The target is the toxin CcdB, and the binder is a nanobody; residue numbers simply count along each sequence as shown.

Target, CcdB: MAQFDVYAPANGTALVVDIQSDVLDGLATRAVIPLVPLQAAPKPIIRLNPMMDVNGIAHSLMTDWMSAVPKSVLGQPVTNLAAHRDSIVSAVDMLVTGI

Starting nanobody, the first template: QVQLVESGGGLVQPGGSLRLSCAASGSGVISLQRGWYRQAPGKQRELVAHISALGITKYADSVKGRFTISRDNAKNTVYLQMNSLKPEDTAVYYCNEKVLKFYEDEDPSFDIEFSWGQGTQVTVSS

Backbone model:
């Protein structure tokens, strides 16, 4: 598993993106942020919930829903969002520092 | 399974106050966001307020400054304090929760689920 790997749920359409640094790969948990298809997403909070395309479908990054889950529940990644790194890191910076 | 129980609705005069409660039950879930929606007769259900697991709040423009959403993690309960109530606030108020569930047993997996309560009536009338 790598930073920005995206995982699908057992049921439903909301995905999660793994934002945990690769240097922390030894931990039993991963920090994840849900990705919700735009049609099902709450009204976005400026800078906190950027939109990004995931396998051809627009999603909202729900940064304020950040959670930690056991590695074992994630399974195999369906894609990787490293191409959106700047957007994701900017949203996380907003959450943590407010800048 | 997450189950949501709303309480605190009732009849109140204009300018009055009510506090709604939404208690959640269920194990093996992470609360991502809980909130209140309302539906007046003949209208579509609309967002009133929500609070994320990290405490980030959002309010509909029509209730800003009058309503306050808060959370008591020990009781797994979210509150909506409604002050300066107006006849336009008359509606059925529904609790909604978005949760992350995960299973660590034979078939490890996760899900993100949306759940609704049964609703509680708020009536603002002279």
């Amino acid at each position: 598993m790598a930073q920005f790997d995206v995982y699908a749920p057992a049921n439903g359409t909301a995905l999660v993106v793994d934002i945990q640094s690769d240097v922390l790969d030894g931990l039993a948990t991963r920090a994840v942020i849900p990705l919700v298809p735009l049609q099902a997403a709450p009204k976005p909070i400026i800078r906190l919930n950027p939109m990004m395309d995931v396998n051809g479908i627009a999603h909202s990054l729900m940064t304020d829903w950040m959670s930690a889950v056991p590695k074992s529940v994630l399974g195999q990644p369906v894609t990787n969002l490293a191409a959106h790194r700047d957007s994701i890191v900017s949203a996380v910076d907003m959450l943590v520092t407010g800048i | 399974q997450v189950q949501l129980v709303e309480s605190g609705g009732g009849l109140v005069q204009p300018g009055g106050s009510l506090r709604l409660s939404c208690a959640a039950s269920g194990s093996g879930v992470i609360s991502l966001q809980r909130g209140w929606y309302r539906q007046a007769p003949g209208k579509q259900r609309e967002l009133v307020a929500h609070i994320s697991a990290l405490g980030i709040t959002k309010y509909a423009d029509s209730v800003k400054g009058r309503f306050t959403i808060s959370r008591d993690n020990a009781k797994n309960t979210v509150y909506l304090q409604m002050n300066s109530l107006k006849p336009e606030d008359t509606a059925v108020y529904y609790c909604n929760e978005k949760v992350l569930k995960f299973y660590e047993d034979e078939d490890p997996s996760f899900d993100i689920e949306f759940s609704w309560g049964q609703g509680t009536q708020v009536t603002v009338s002279s």

Every structure described here is a computed model, and every verdict on binding comes from a predicted interface score, not from a measurement.

Round 1 makes two mutations, Q33S in CDR1 and L54Y in CDR2. In the template, Gln33 lies against the target's Trp65, while Leu54 touches Asp64 and Leu95. The predicted effect of the pair is negative, and the template stays as it was. Ser33 still reaches Trp65, and Tyr54 even adds contact with Met66 and a hydrogen bond to that residue's backbone. Elsewhere, Ile30 of the binder loses Ser67. The new contacts at 54 do not explain the loss; a possible reason is that the short serine covers less of Trp65, but the two changes are not separated.

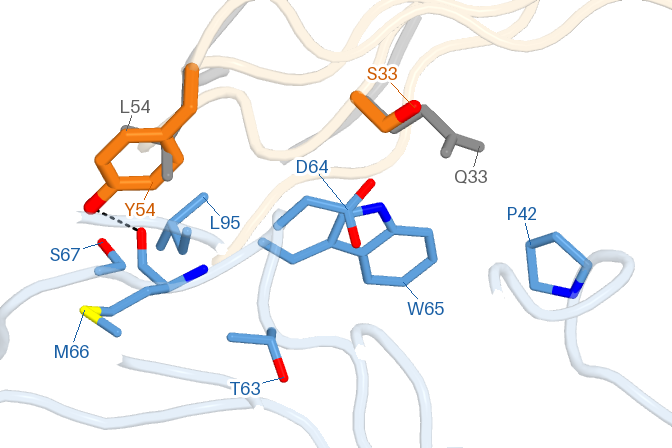
Close-up of L54Y and Q33S, with the old side chains in gray, the new ones in orange and target residues including Asp64, Trp65, Met66 and Leu95 in blue. Here and below, any dashes link polar atoms that lie close in one sampled model; the text follows the consensus of the predictions, so the two can differ.

Round 2 tests a single mutation in CDR3, F110W. Phe110 sits in a largely hydrophobic pocket of the target, touching Tyr7, Ala8, Pro9, Val16, Val73 and Leu74, and its backbone hydrogen-bonds with that of Ala10. The mutation is predicted to be neutral, so it is not carried forward. Trp110 keeps all of these contacts, adds Leu15, and its side chain gains a hydrogen bond to the backbone of Ala8. The pocket apparently has room for a larger aromatic ring, but filling it further brings no clear predicted gain.

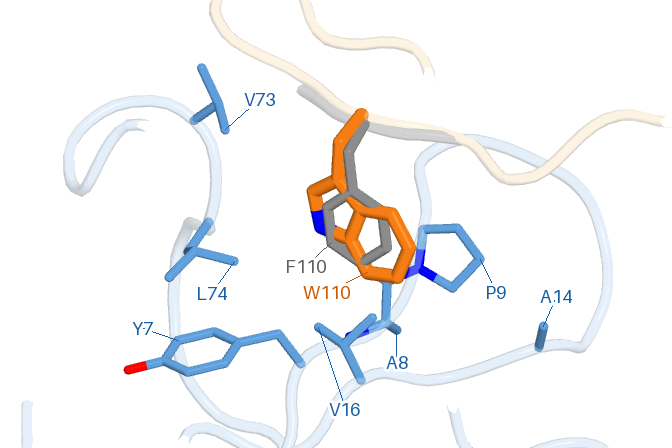
Close-up of F110W among the target's Tyr7, Ala8, Pro9, Ala14, Val16, Val73 and Leu74.

Round 3 pairs Q33W with P108L. Gln33 lies on Trp65 of the target; Pro108, in CDR3, only grazes Ser72 and Val73. Together the mutations are predicted to destabilize the complex severely, and the template is kept. The model no longer places the nanobody with any assurance, so no new contacts can be read. One plausible cause is the bulk of tryptophan at a position where glutamine already fits closely, though the leucine may share the blame.

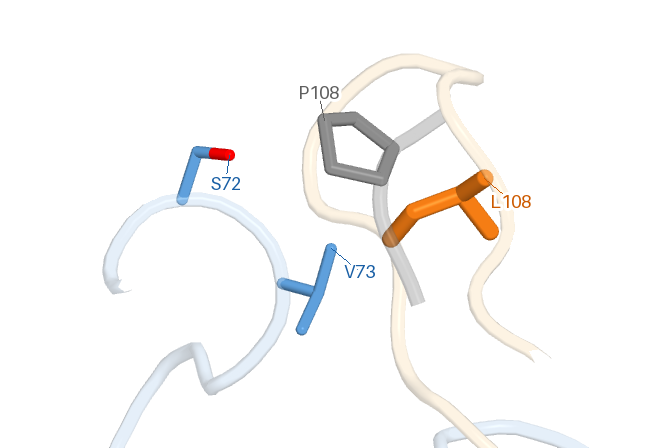
Close-up of P108L beside the target's Ser72 and Val73.

Round 4 changes three CDR3 residues: P108L, D111F and F114H. Pro108 makes only slight contact with Ser72 and Val73, and Phe114 has no lasting contact with the target. Asp111 is much busier: its side chain hydrogen-bonds to the backbone of Ala10 and Asn11 and to the side chain of Asn11. The combination is predicted to be strongly deleterious, and the template stands. Again the model gives no reliable placement. Phenylalanine cannot replace the hydrogen bonds of aspartate, which probably matters here, but the round does not isolate it.

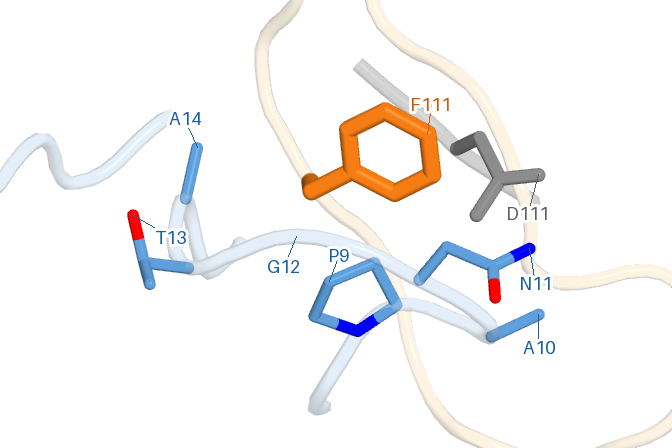
Close-up of D111F, with the variant laid onto the earlier design's pose, near the target's Pro9, Ala10, Asn11, Gly12, Thr13 and Ala14.

Round 5 brings L54V and I56V in CDR2 together with K98Y in CDR3. Leu54 touches Asp64 and Leu95, Ile56 touches Asp64, and Lys98 lies along Trp65. The predicted effect is positive, and all three mutations pass into the new template. Val54 keeps Asp64 but gives up Leu95; Val56 keeps Asp64 and adds Leu48; Tyr98 holds Trp65 and reaches Pro42. Gln33 now hydrogen-bonds to Trp65, while Lys58 trades its hydrogen bond to the backbone of Lys43 for contact with Ile45. An aromatic residue is a natural partner for tryptophan and proline, so Tyr98 may contribute, but the credit belongs to the trio.

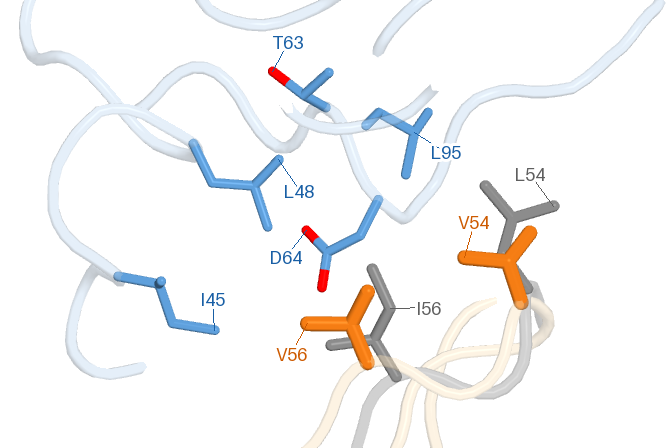
Close-up of I56V and L54V near the target's Ile45, Leu48, Thr63, Asp64 and Leu95.

Round 6 tests S109M in CDR3, where Ser109 makes only marginal contact with Ala10 and Val73 of the target. The predicted effect is neutral, and the template does not change. Met109 settles against Ala10, and neighboring Pro108 comes into fuller contact with Val73. The longer hydrophobic side chain finds a surface, but this edge of the interface seems to offer little to be won.

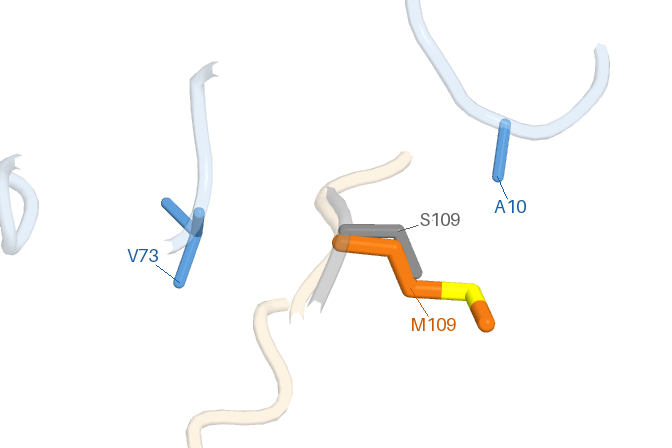
Close-up of S109M beside the target's Ala10 and Val73.

Round 7 takes P108I on its own. Pro108 still does no more than brush Ser72 and Val73. The mutation is predicted to be deleterious, and proline stays in the template. Ile108 actually makes firmer contact with Val73, so contact alone does not account for the result. A likelier reason is the loss of proline's rigidity, which may help to hold the CDR3 loop in shape.

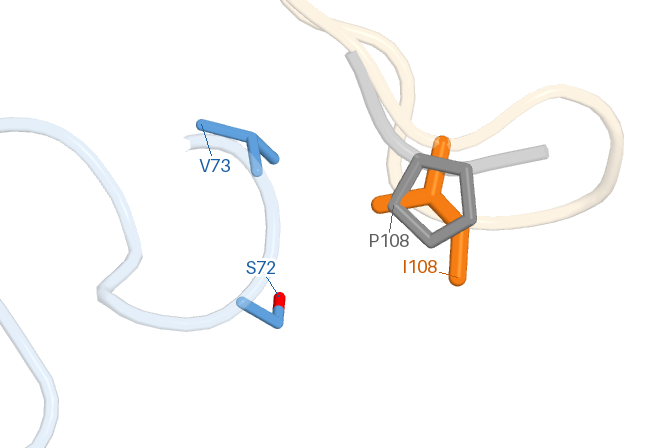
Close-up of P108I beside the target's Ser72 and Val73.

Round 8 combines V56R in CDR2 with F110I in CDR3. Val56 touches Leu48 and Asp64, and Phe110 fills the pocket formed by Tyr7, Ala8, Pro9, Val16, Val73 and Leu74. The pair is predicted to destabilize the complex severely, so neither change is kept. No trustworthy placement remains from which to read contacts. Isoleucine is smaller than phenylalanine and lacks its ring, so it probably fills the pocket less well; the effect of Arg56 cannot be told apart from this.

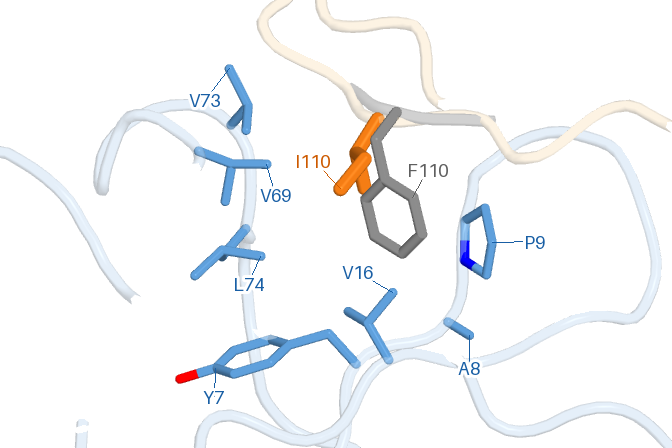
Close-up of F110I in the region of the target's Tyr7, Ala8, Pro9, Val16, Val69, Val73 and Leu74.

Round 9 makes one CDR1 mutation, L32W. Leu32 lies against the target's Trp65. The predicted effect is negative, and leucine remains in the template. Trp32 keeps Trp65 and adds Pro34, along with hydrogen bonds to the backbone of Trp65 and to Ser67. In exchange, Gln33 loses its hydrogen bond to Trp65, and Ser52 and Val56 lose Asp64. The larger side chain probably gains its own contacts at its neighbors' expense.

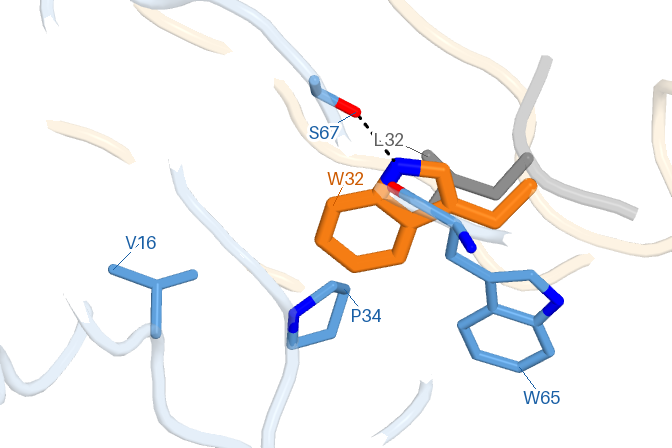
Close-up of L32W near the target's Val16, Pro34, Trp65 and Ser67.

Round 10 tests Q33N, a small change on paper. Gln33 both lies on Trp65 and hydrogen-bonds to it. The mutation is predicted to be strongly deleterious, and glutamine stays. Asn33 has no steady contact with the target, and the whole nanobody shifts: Leu32 leaves Trp65, Ser52 and Val54 leave Asp64, and framework residues Tyr37, Gln44 and Arg45 move onto Pro42 and Lys43. Asparagine carries the same amide group on a shorter side chain, so reach is the likely problem.

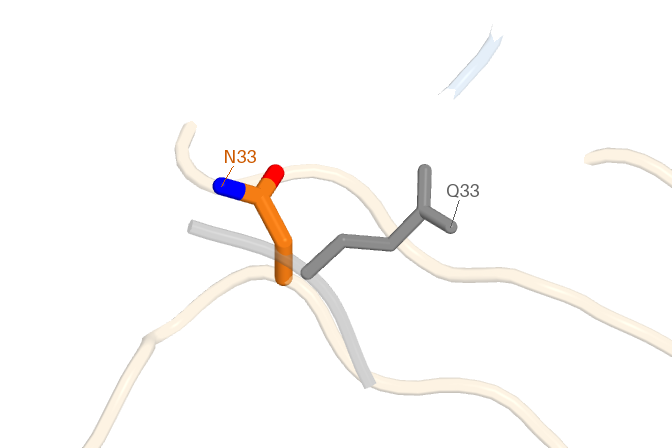
Close-up of Q33N, with the old binder laid onto the new pose and no target residue close enough to be drawn.

Round 11 places asparagine at two positions, L32N and Y98N. Leu32 touches Trp65, and Tyr98 touches both Pro42 and Trp65. Together they are predicted to destabilize the complex by a wide margin, and the template is unchanged. Asn32 finds no lasting contact, and Asn98 keeps Trp65 but loses Pro42. Gln33 and Asp111 also lose their hydrogen bonds to Trp65 and to the side chain of Asn11. Small polar side chains seem a poor exchange for hydrophobic and aromatic ones around a tryptophan, though the two positions are not separated.

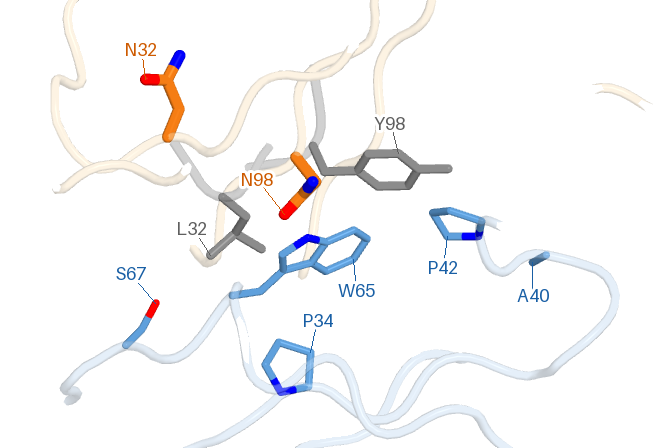
Close-up of Y98N and L32N near the target's Pro34, Ala40, Pro42, Trp65 and Ser67.

Round 12 joins A53K in CDR2 to S109G in CDR3. Ala53 barely meets Asp64, and Ser109 has only faint contact with Ala10 and Val73. The pair is predicted to be beneficial, and both mutations enter the new template. Lys53 lies on Trp65 and hydrogen-bonds to Ser67 and to the backbone of Met66; Gly109 keeps only a trace of contact with Val73. Ser52 now hydrogen-bonds to Asp64, while Tyr103 and Asp111 touch Ala10. The long, polar lysine is the more visible contributor, but the glycine was not tested without it.

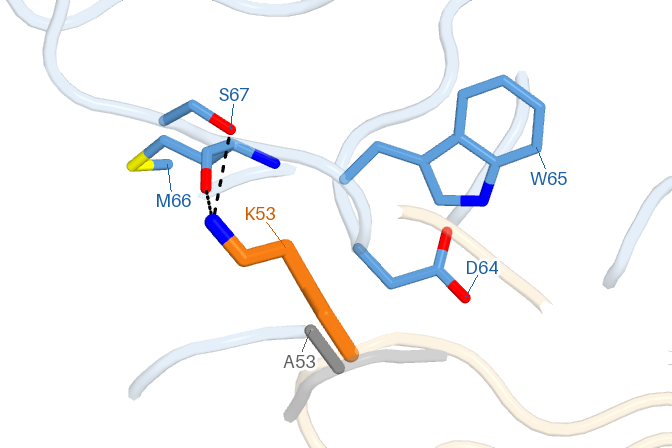
Close-up of A53K near the target's Asp64, Trp65, Met66 and Ser67.

Round 13 pairs L32F in CDR1 with F102P in CDR3. Leu32 rests on Trp65, and Phe102 touches Val69, Pro70 and Val73. The predicted effect is negative, and the template is retained. Phe32 spreads over Pro34, Trp65 and Ser67, but Gln33 again loses its hydrogen bond to Trp65. Pro102 keeps only Val73. A bulkier residue 32 may disturb glutamine 33, as tryptophan did, while the smaller proline gives up contact; their shares cannot be divided.

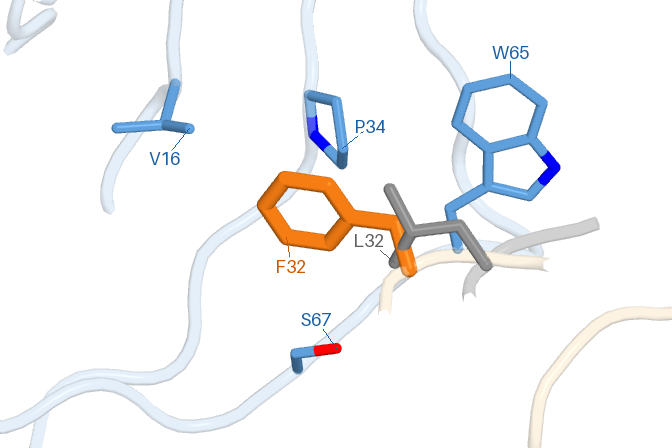
Close-up of L32F near the target's Val16, Pro34, Trp65 and Ser67.

Round 14 applies L32W, F110Y and D111S together. Leu32 contacts Trp65, Phe110 occupies its hydrophobic pocket, and Asp111 hydrogen-bonds to the backbone of Ala10, Asn11 and Gly12 and to the side chain of Asn11. The predicted effect is strongly negative, and none of the three is adopted. The nanobody can no longer be placed with confidence. Tyrosine would bring a polar hydroxyl toward a mostly hydrophobic pocket, and serine lacks aspartate's charge; either could hurt, as could Trp32.

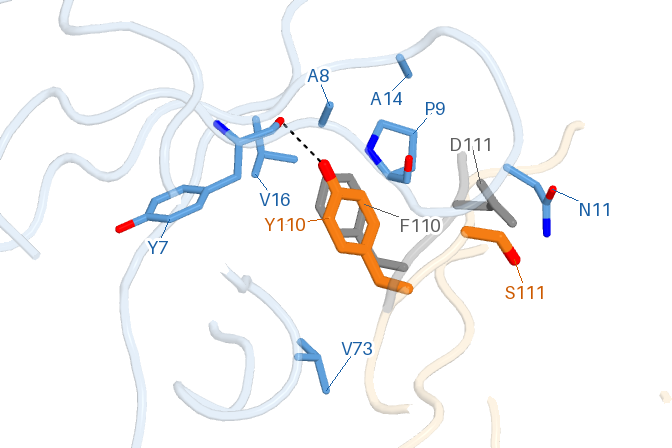
Close-up of F110Y and D111S near the target's Tyr7, Ala8, Pro9, Asn11, Ala14, Val16 and Val73.

Round 15 tests F102L alone. Phe102 touches Val69, Pro70 and Val73. The mutation is predicted to stabilize the complex, and Leu102 joins the new template. It keeps only Val69, while Phe110 exchanges Val73 for Leu15. Fewer contacts do not explain a gain; perhaps the smaller, still hydrophobic side chain simply fits better beside Val69.

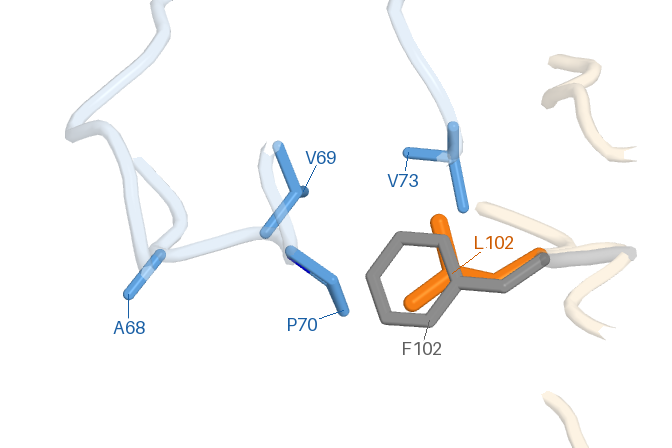
Close-up of F102L near the target's Ala68, Val69, Pro70 and Val73.

Round 16 changes three CDR3 residues: Y98S, Y103F and D111F. Tyr98 touches Pro42 and Trp65 and hydrogen-bonds to the backbone of Ala40; Tyr103 touches Ala10; Asp111 holds the backbone of Ala10, Asn11 and Gly12 and the side chain of Asn11. The set is predicted to be severely deleterious, and the template stays. Ser98 keeps only Trp65, Phe103 slips from Ala10 to a faint contact with Val73, and Phe111 merely touches Asn11. The lost hydrogen bonds are the likeliest common thread.

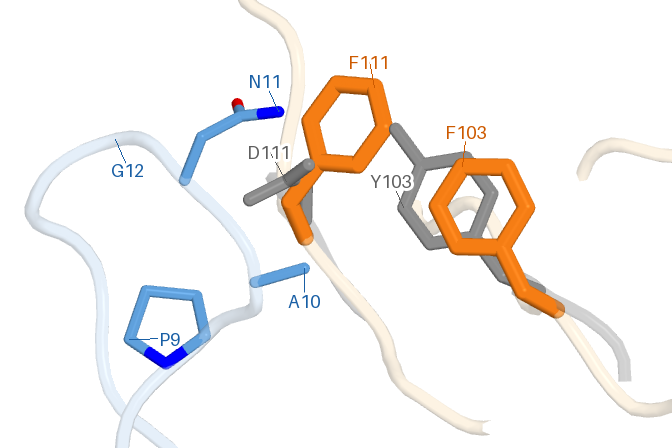
Close-up of D111F and Y103F near the target's Pro9, Ala10, Asn11 and Gly12.

Round 17 combines S52G in CDR2 with P108R in CDR3. Ser52 touches Asp64 and hydrogen-bonds to it, while Pro108 just skims Ser72 and Val73. The pair is predicted to destabilize the complex greatly, and the template is kept. Arg108 gains Ser72, but Gly52 has no steady contact, and Val54 and Val56 also lose Asp64. Glycine has no side chain with which to hold Asp64, a probable part of the loss.

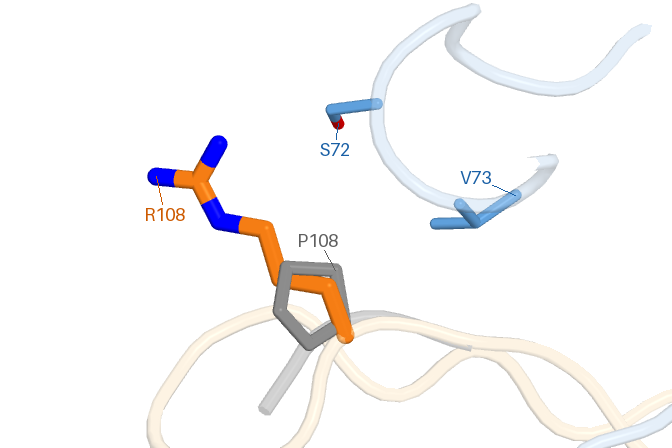
Close-up of P108R beside the target's Ser72 and Val73.

The best design is therefore the template set in round 15. It carries A53K, L54V, I56V, K98Y, F102L and S109G, and its predicted improvement over the starting nanobody is large.

Final nanobody: QVQLVESGGGLVQPGGSLRLSCAASGSGVISLQRGWYRQAPGKQRELVAHISKVGVTKYADSVKGRFTISRDNAKNTVYLQMNSLKPEDTAVYYCNEYVLKLYEDEDPGFDIEFSWGQGTQVTVSS

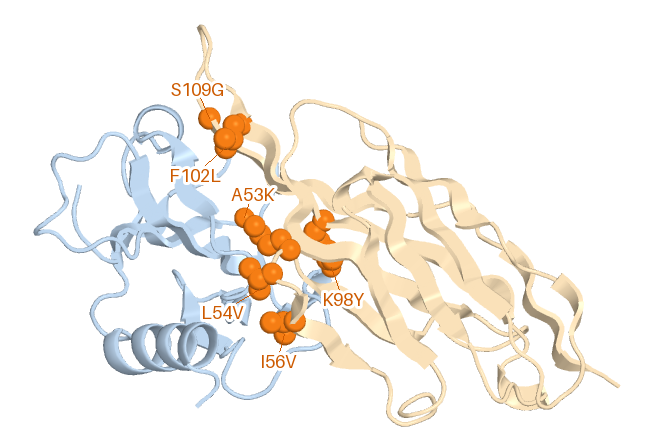
The whole final complex, with the target in pale blue, the binder in pale orange and the side chains that differ from the start as orange spheres.

What this target wants, as far as the predictions go, is a nanobody that surrounds Trp65, holds Asp64 and anchors CDR3 in the hydrophobic pocket. At Trp65, they favor Gln33, whose shorter relative asparagine fails on its own, and a medium-sized hydrophobic Leu32, since tryptophan there is unfavorable even alone. Tyr98 and Lys53 appear to suit the same surface, though each arrived in company. Near Asp64, Ser52 offers a hydrogen bond, and compact valines at 54 and 56 are compatible with the best design.

In CDR3, position 110 calls for a large aromatic side chain: phenylalanine and tryptophan score alike, while isoleucine and tyrosine failed only in combinations. Asp111 supplies hydrogen bonds to the Ala10–Gly12 stretch, and every set that replaced it fell far, though it was never changed alone. Leu102 is preferred to phenylalanine, and Pro108 is best left in place despite its meager contacts. Position 109 tolerates change.

The predictions advise against shortening Gln33, enlarging residue 32, or giving up Asp111's hydrogen bonds. They also warn against judging a mutation by its new contacts alone: several gained contacts locally while the predicted complex grew weaker.